# Designing a minibinder against ribosomal silencing factor RsfS

Target, RsfS from a Pseudomonadales bacterium: MNSTQLSQLAVHALEEMKGQDIVCLNVQELTQITDYMVIVTGTSTTHLRSLAEELTRQVKEAGQAILGDEGRDSAEWILVDLGGVVVHIMLARTRALYSLEDLWNFGSKPGEVPVPPAVKDED

Starting minibinder: LAELVARRLREARRGLAALEERRREAEEKYDSERLREAFDDLERAEREFARELSRARSDEEKLRVLDSFRTKLIRIEIEVNAAIEEARQ

Computed backbone of the complex, before any changes:
Amino acid sequence: MNSTQLSQLAVHALEEMKGQDIVCLNVQELTQITDYMVIVTGTSTTHLRSLAEELTRQVKEAGQAILGDEGRDSAEWILVDLGGVVVHIMLARTRALYSLEDLWNFGSKPGEVPVPPAVKDED
Amino acid sequence: LAELVARRLREARRGLAALEERRREAEEKYDSERLREAFDDLERAEREFARELSRARSDEEKLRVLDSFRTKLIRIEIEVNAAIEEARQ
Repeated sequence: MNSTQLSQLAVHALEEMKGQDIVCLNVQELTQITDYMVIVTGTSTTHLRSLAEELTRQVKEAGQAILGDEGRDSAEWILVDLGGVVVHIMLARTRALYSLEDLWNFGSKPGEVPVPPAVKDED
Repeated sequence: LAELVARRLREARRGLAALEERRREAEEKYDSERLREAFDDLERAEREFARELSRARSDEEKLRVLDSFRTKLIRIEIEVNAAIEEARQ
């Protein structure tokens, strides 16, 4: 499964679990860390955990590895690392605080990326 | 499997070095509690990474440790970027 297909799977899983304001950003030209960032808002800490659980379940069922996750204990910002896709599952106030879309300077359109200074992969 | 471990280790070292350079530069320019907290998180992640990697006995265990550290670095970089942006305002 390529990173584009993986990002689509992630968005689908989050939609099924009623994730709000889902944004999928193509960051391939901006960083070497990942290809896509998916950002979603949940309504409660329980909802964040449910979004993360279903995302994880569907990704594993599709045969893809989960590299890691962070933040399930507090459940204000859960980060799920799928390698080619990084998923940010956040409460509305936490999402506003970090303004991830603005940090990468993407504007209003998913998949269109301004070019910030980038650290190139030397491998 | 050993090649993948070596590549992930190189990636982890590059990511850590980049954040340490940003730490040095940011500490010269900004006095921010939020920024200091982000770098405290980095120090904790770094200590746990070193401990877990030294305990790993197989390439599979090493990959799990390396992948976990990568995930922590992704979060910390976002925390640093947000703190710098706030401090500029």

Every structure and every effect on binding described here is a computer prediction, with nothing measured.

## Mutant 1: T71I

How does isoleucine compare with threonine in the binder's third helix?

Result: T71I ranks higher and becomes the incumbent. Threonine hydrogen-bonds to target D81 and rests against target G68 and D69. Isoleucine gives up D81 but extends along that strand to E70.

The binder also repositions. Its R8 reaches target L67, its A18 reaches target Q32, and its R75 takes over from K72 in a salt bridge to target E70. Binder R34 leaves target L97, and R75 loses a hydrogen bond to the backbone of target W77. The gain may come from nonpolar coverage of the strand, the new placement, or both.

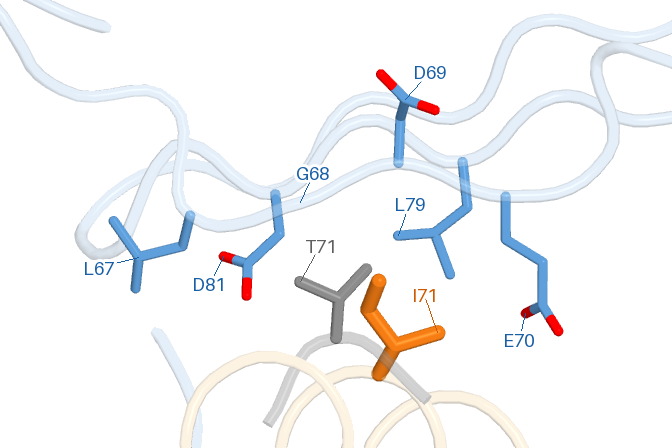
T71I near target L67 to E70, L79 and D81, with the old side chain gray, the new one orange and target residues blue. Here and below, any dashes link polar atoms that lie close in one sampled model; the discussion ignores those that don't recur across predictions.

## Mutant 2: I78L

What happens when the isoleucine at binder position 78 becomes its isomer, leucine?

Result: The mutant is inferior by the score and is dropped. Both side chains touch target W77 and L100, but leucine misses target W104, while binder E85 picks up target L103. Size and hydrophobicity are matched, so the position of the branch probably matters.

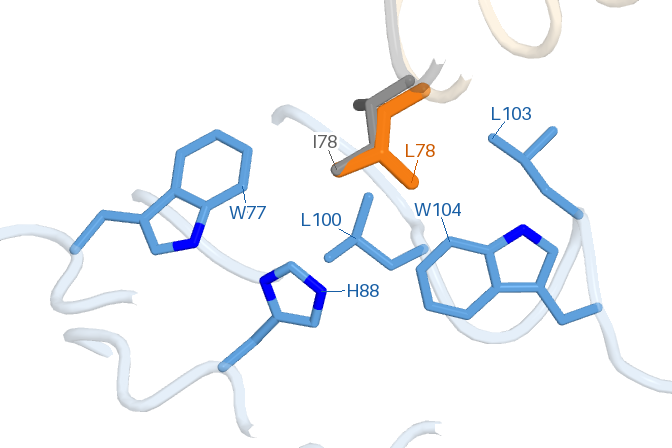
I78L among target W77, H88, L100, L103 and W104.

## Mutant 3: R10K

Can lysine stand in for arginine in the first helix?

Result: R10K ranks about level, so the incumbent stays. Neither side chain holds a lasting contact with the target, and the positive charge is conserved, which may explain the indifference.

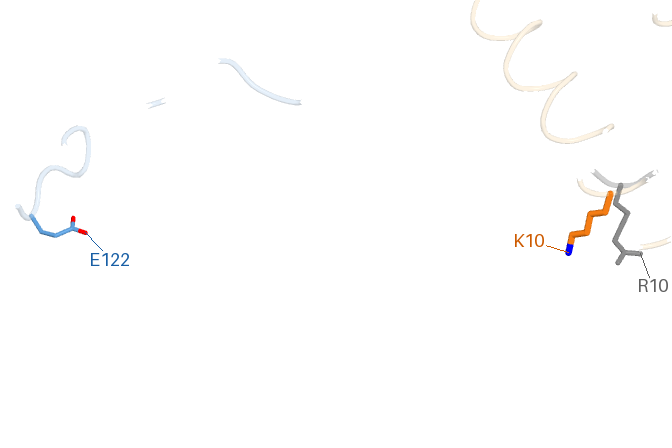
R10K shown with target E122.

## Mutant 4: E20K and E52D

What follows from reversing a charge in the first helix while shortening an acidic side chain in the second?

Result: The pair is predicted to strengthen binding greatly, and both substitutions carry forward. Neither position consistently touches the target before or after, so contacts do not explain the gain. Altered charge or folding could contribute, but the two effects cannot be separated.

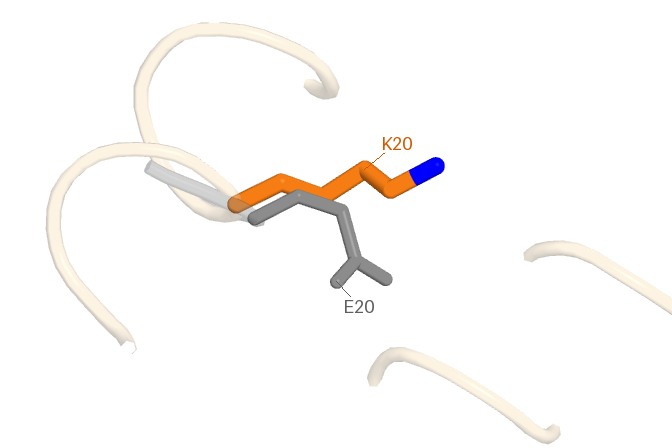
E20K, with no target residue near enough to draw.

## Mutant 5: E77T

How does threonine fare in place of glutamate in the third helix?

Result: E77T is far less likely to bind, by the model, and is discarded. Binder E77 hydrogen-bonds to target T31 and lies against target I33 and W104. With threonine, the model cannot place the binder reliably. This short side chain may lack the reach to bridge the target's loop and helix.

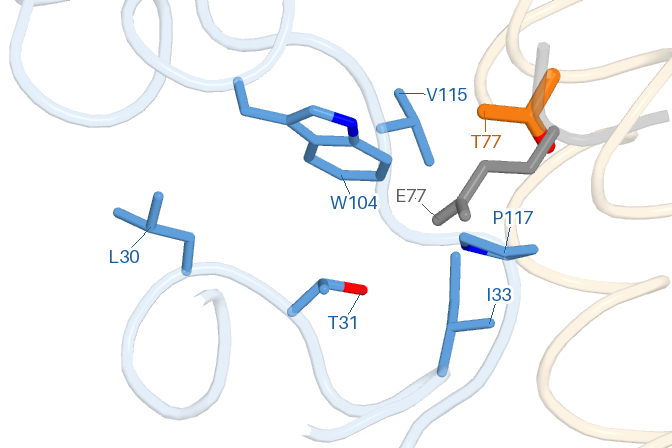
E77T with target L30, T31, I33, W104, V115 and P117.

## Mutant 6: R14E

What does turning a first-helix arginine into glutamate do?

Result: The mutant ranks much lower, leaving the incumbent in place. Either residue only grazes target Q32. Elsewhere, binder R75 trades contact with target W77 for contact with target E70. These small changes hardly explain the loss, though added negative charge might suit this acidic target poorly.

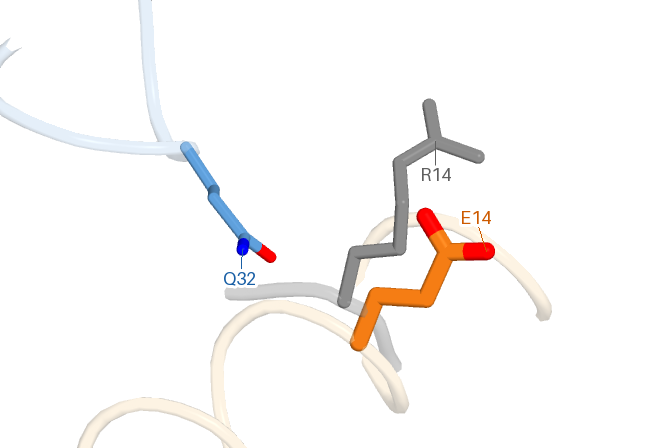
R14E beside target Q32.

## Mutant 7: I78V

How does the smaller valine perform at binder position 78?

Result: I78V is predicted to weaken binding sharply and is not kept. Valine retains target W77 and L100 but exchanges W104 for Y98, and binder R75 gains a hydrogen bond to the backbone of target E70. Leucine also loses W104, suggesting that this hydrophobic patch favors isoleucine's combination of length and branching.

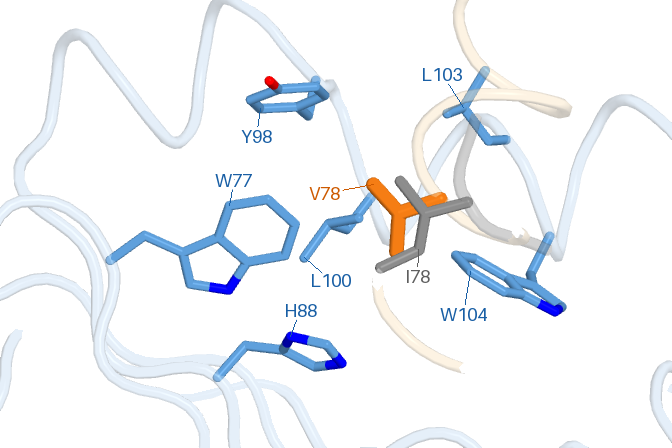
I78V among target W77, H88, Y98, L100, L103 and W104.

## Mutant 8: L73A

What is the effect of trimming a third-helix leucine to alanine?

Result: By the score, L73A is far inferior, and leucine stays. Its faint contact with target I33 disappears and the binder moves. Binder R70 leaves target L67 to lean on I33 and D81, binder I71 replaces R75 against target L79, and binder E77 loses its hydrogen bond to target T31. Leucine may therefore support the residues that make the interface.

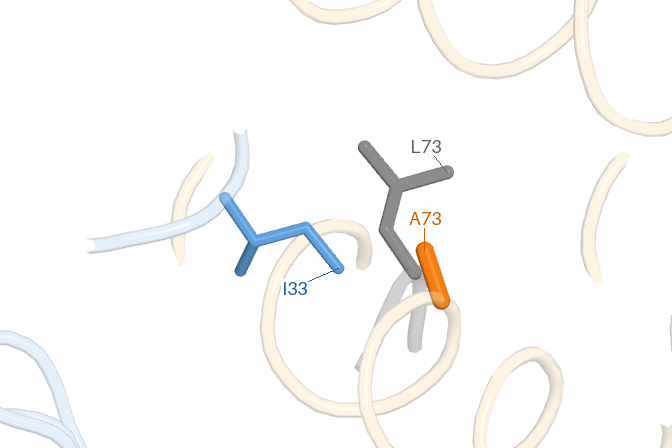
L73A next to target I33.

## Mutant 9: E28R

What comes of exchanging glutamate for arginine at position 28 of the first helix?

Result: Predicted binding is essentially unchanged, and the incumbent is retained. Neither residue steadily engages the target. Evidently, adding positive charge does not automatically raise the ranking.

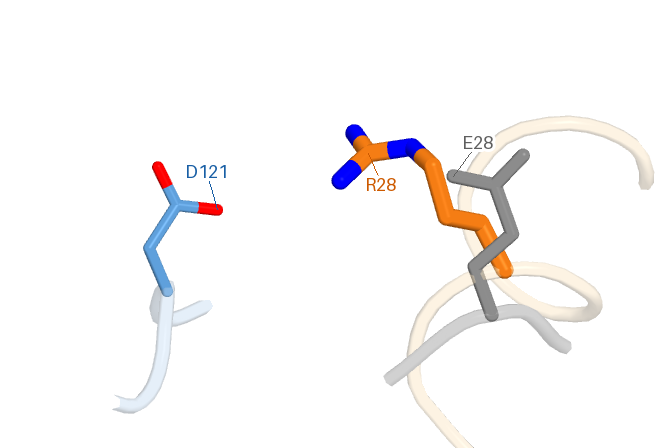
E28R shown with target D121.

## Mutant 10: I74V

What difference does one methyl group make at position 74 of the third helix?

Result: I74V ranks far lower and is set aside. Isoleucine spans target I33, L79 and V86, whereas valine reaches only the latter two. The extra carbon probably completes a hydrophobic cluster joining the target's loop and strands.

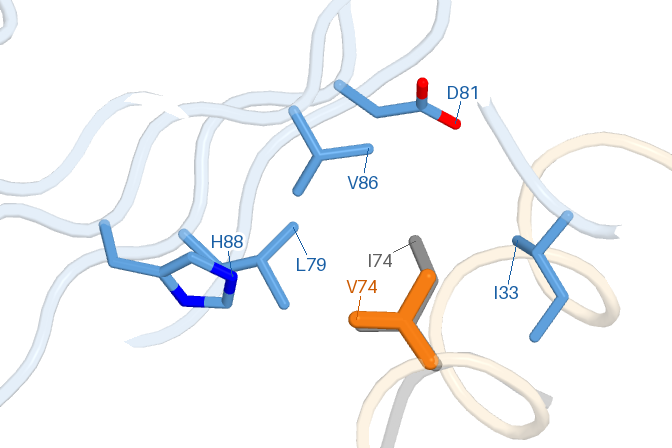
I74V with target I33, L79, D81, V86 and H88.

## Mutant 11: L73E

How does glutamate behave at binder position 73?

Result: The model finds this mutant much less likely to bind, so it is dropped. Glutamate brushes target I33 just as leucine does, while binder R75 loses contact with target W77. Since alanine also fares badly, the position seems to need nonpolar bulk, perhaps for the binder's own packing.

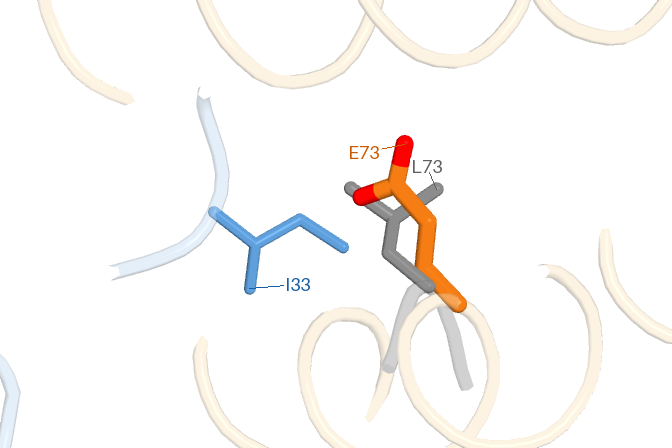
L73E next to target I33.

## Mutant 12: E85Y

What happens with tyrosine instead of glutamate near the end of the third helix?

Result: E85Y is superior by the score and becomes the incumbent. Both residues lie against target L103. An aromatic ring plausibly covers that leucine better than a charged side chain does, and it removes a negative charge near target D102.

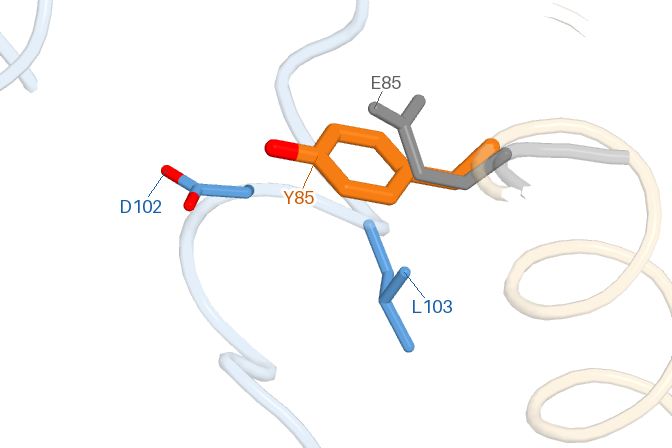
E85Y beside target D102 and L103.

## Mutant 13: E77I and E79V

How do two hydrophobic replacements for third-helix glutamates fare together?

Result: Binding is predicted to weaken greatly, and neither is kept. Binder I77 loses the hydrogen bond to target T31 and the contact with W104, and only skims I33. Binder V79 settles against target W77 and Y98, where glutamate merely grazes Y98.

The binder moves, and its A18, I71 and A82 part from target Q32, G68 and L103, respectively. New contacts, including binder I71 with target L79, do not compensate. Mutant 5 makes the loss of E77 the likelier cause, but E79V is not tested alone.

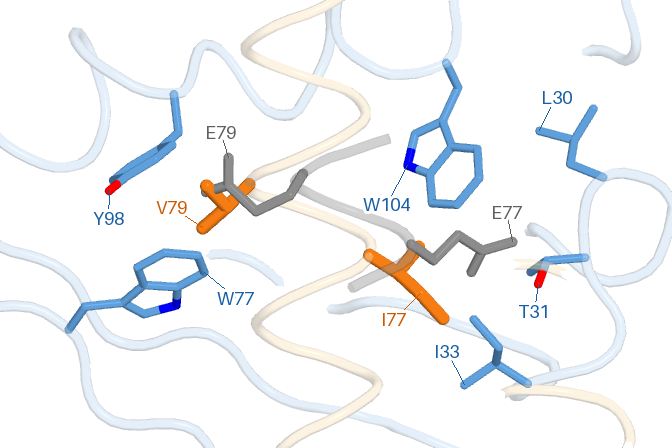
E77I and E79V with target L30, T31, I33, W77, Y98 and W104.

## Mutant 14: D67L and I84L

What is the effect of placing leucine at both of these third-helix positions?

Result: The mutant ranks lower, so the incumbent holds. Binder D67 rests against target L67, but its replacement meets target I66 instead. The binder changes position, and its R70 also loses target L67. Position 84 has no persistent target contact either way. Disruption around target L67 is a plausible cause, although neither substitution is isolated.

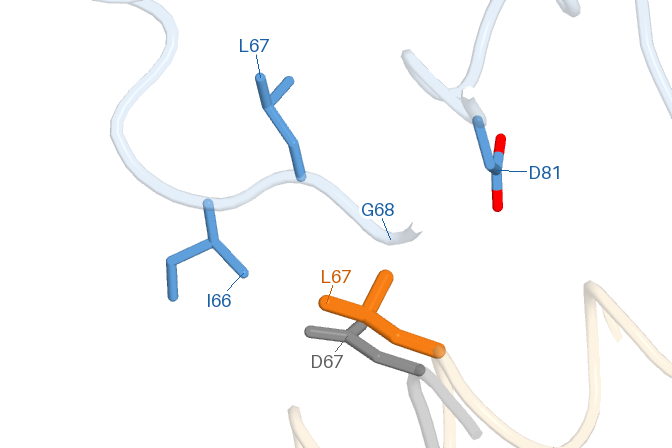
D67L near target I66, L67, G68 and D81.

## Mutant 15: R34M

How does methionine compare with arginine in the second helix?

Result: R34M is markedly inferior by the score and is not adopted. Arginine makes only glancing contact with target Y98, methionine makes no regular contact, and the binder sits differently. So slight a contact does not readily explain a loss this large.

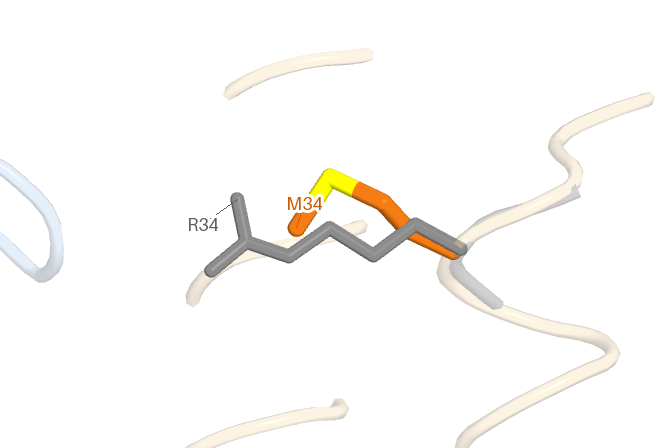
R34M, with the old binder overlaid on the new pose and no target residue near enough to draw.

## Mutant 16: R8Q and R75Q

What happens when arginines in the first and third helices both become glutamine?

Result: The pair ranks far lower and is discarded. In the incumbent, binder R8 touches target L67, while binder R75 lies against target L79 and forms a salt bridge with target E70. The mutant yields no trustworthy placement. Neutral glutamine cannot form that salt bridge, but either substitution could be responsible.

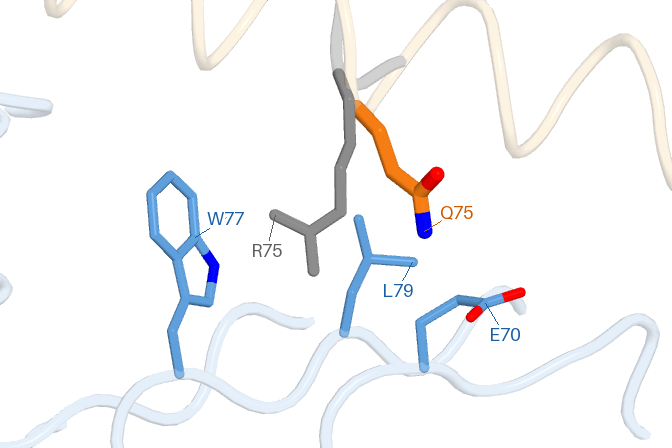
R75Q with target E70, W77 and L79.

## What RsfS wants from a binder

The best design combines T71I, E20K, E52D and E85Y. It ranks far higher than the start, and its interface is predicted with confidence.

Final sequence: LAELVARRLREARRGLAALKERRREAEEKYDSERLREAFDDLERAEREFARDLSRARSDEEKLRVLDSFRIKLIRIEIEVNAAIYEARQ

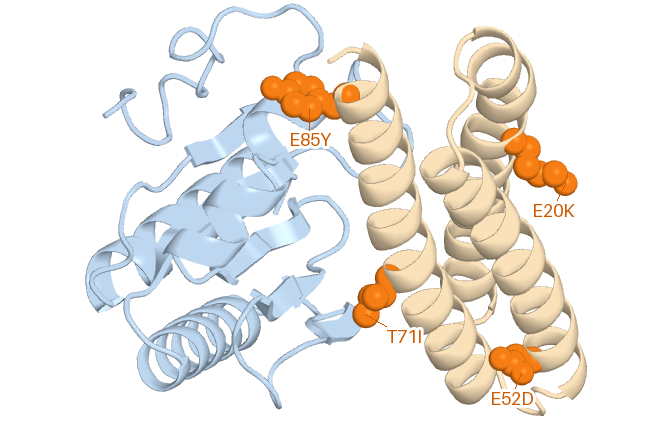
The final complex, with the target pale blue, the binder pale orange and side chains that differ from the start as orange spheres.

The predictions favor an interface carried by the binder's third helix, with closely fitted nonpolar side chains. Isoleucine suits position 71 along target G68 to E70, position 74 against target I33, L79 and V86, and position 78 against target W77 and L100. Tyrosine suits position 85, over target L103.

Long, charged side chains complete the modelled interface. Binder E77 hydrogen-bonds to target T31, and binder R75 pairs with target E70. Binder R70, never substituted here, pairs with target D81 and hydrogen-bonds to the backbone of target I33 and G83.

The predictions argue against shortening I74, reshaping I78, replacing E77 or removing R8 and R75 together. They also favor keeping binder R14, R34 and L73, and the K20 and D52 pair, so a residue with little target contact cannot be assumed free to change.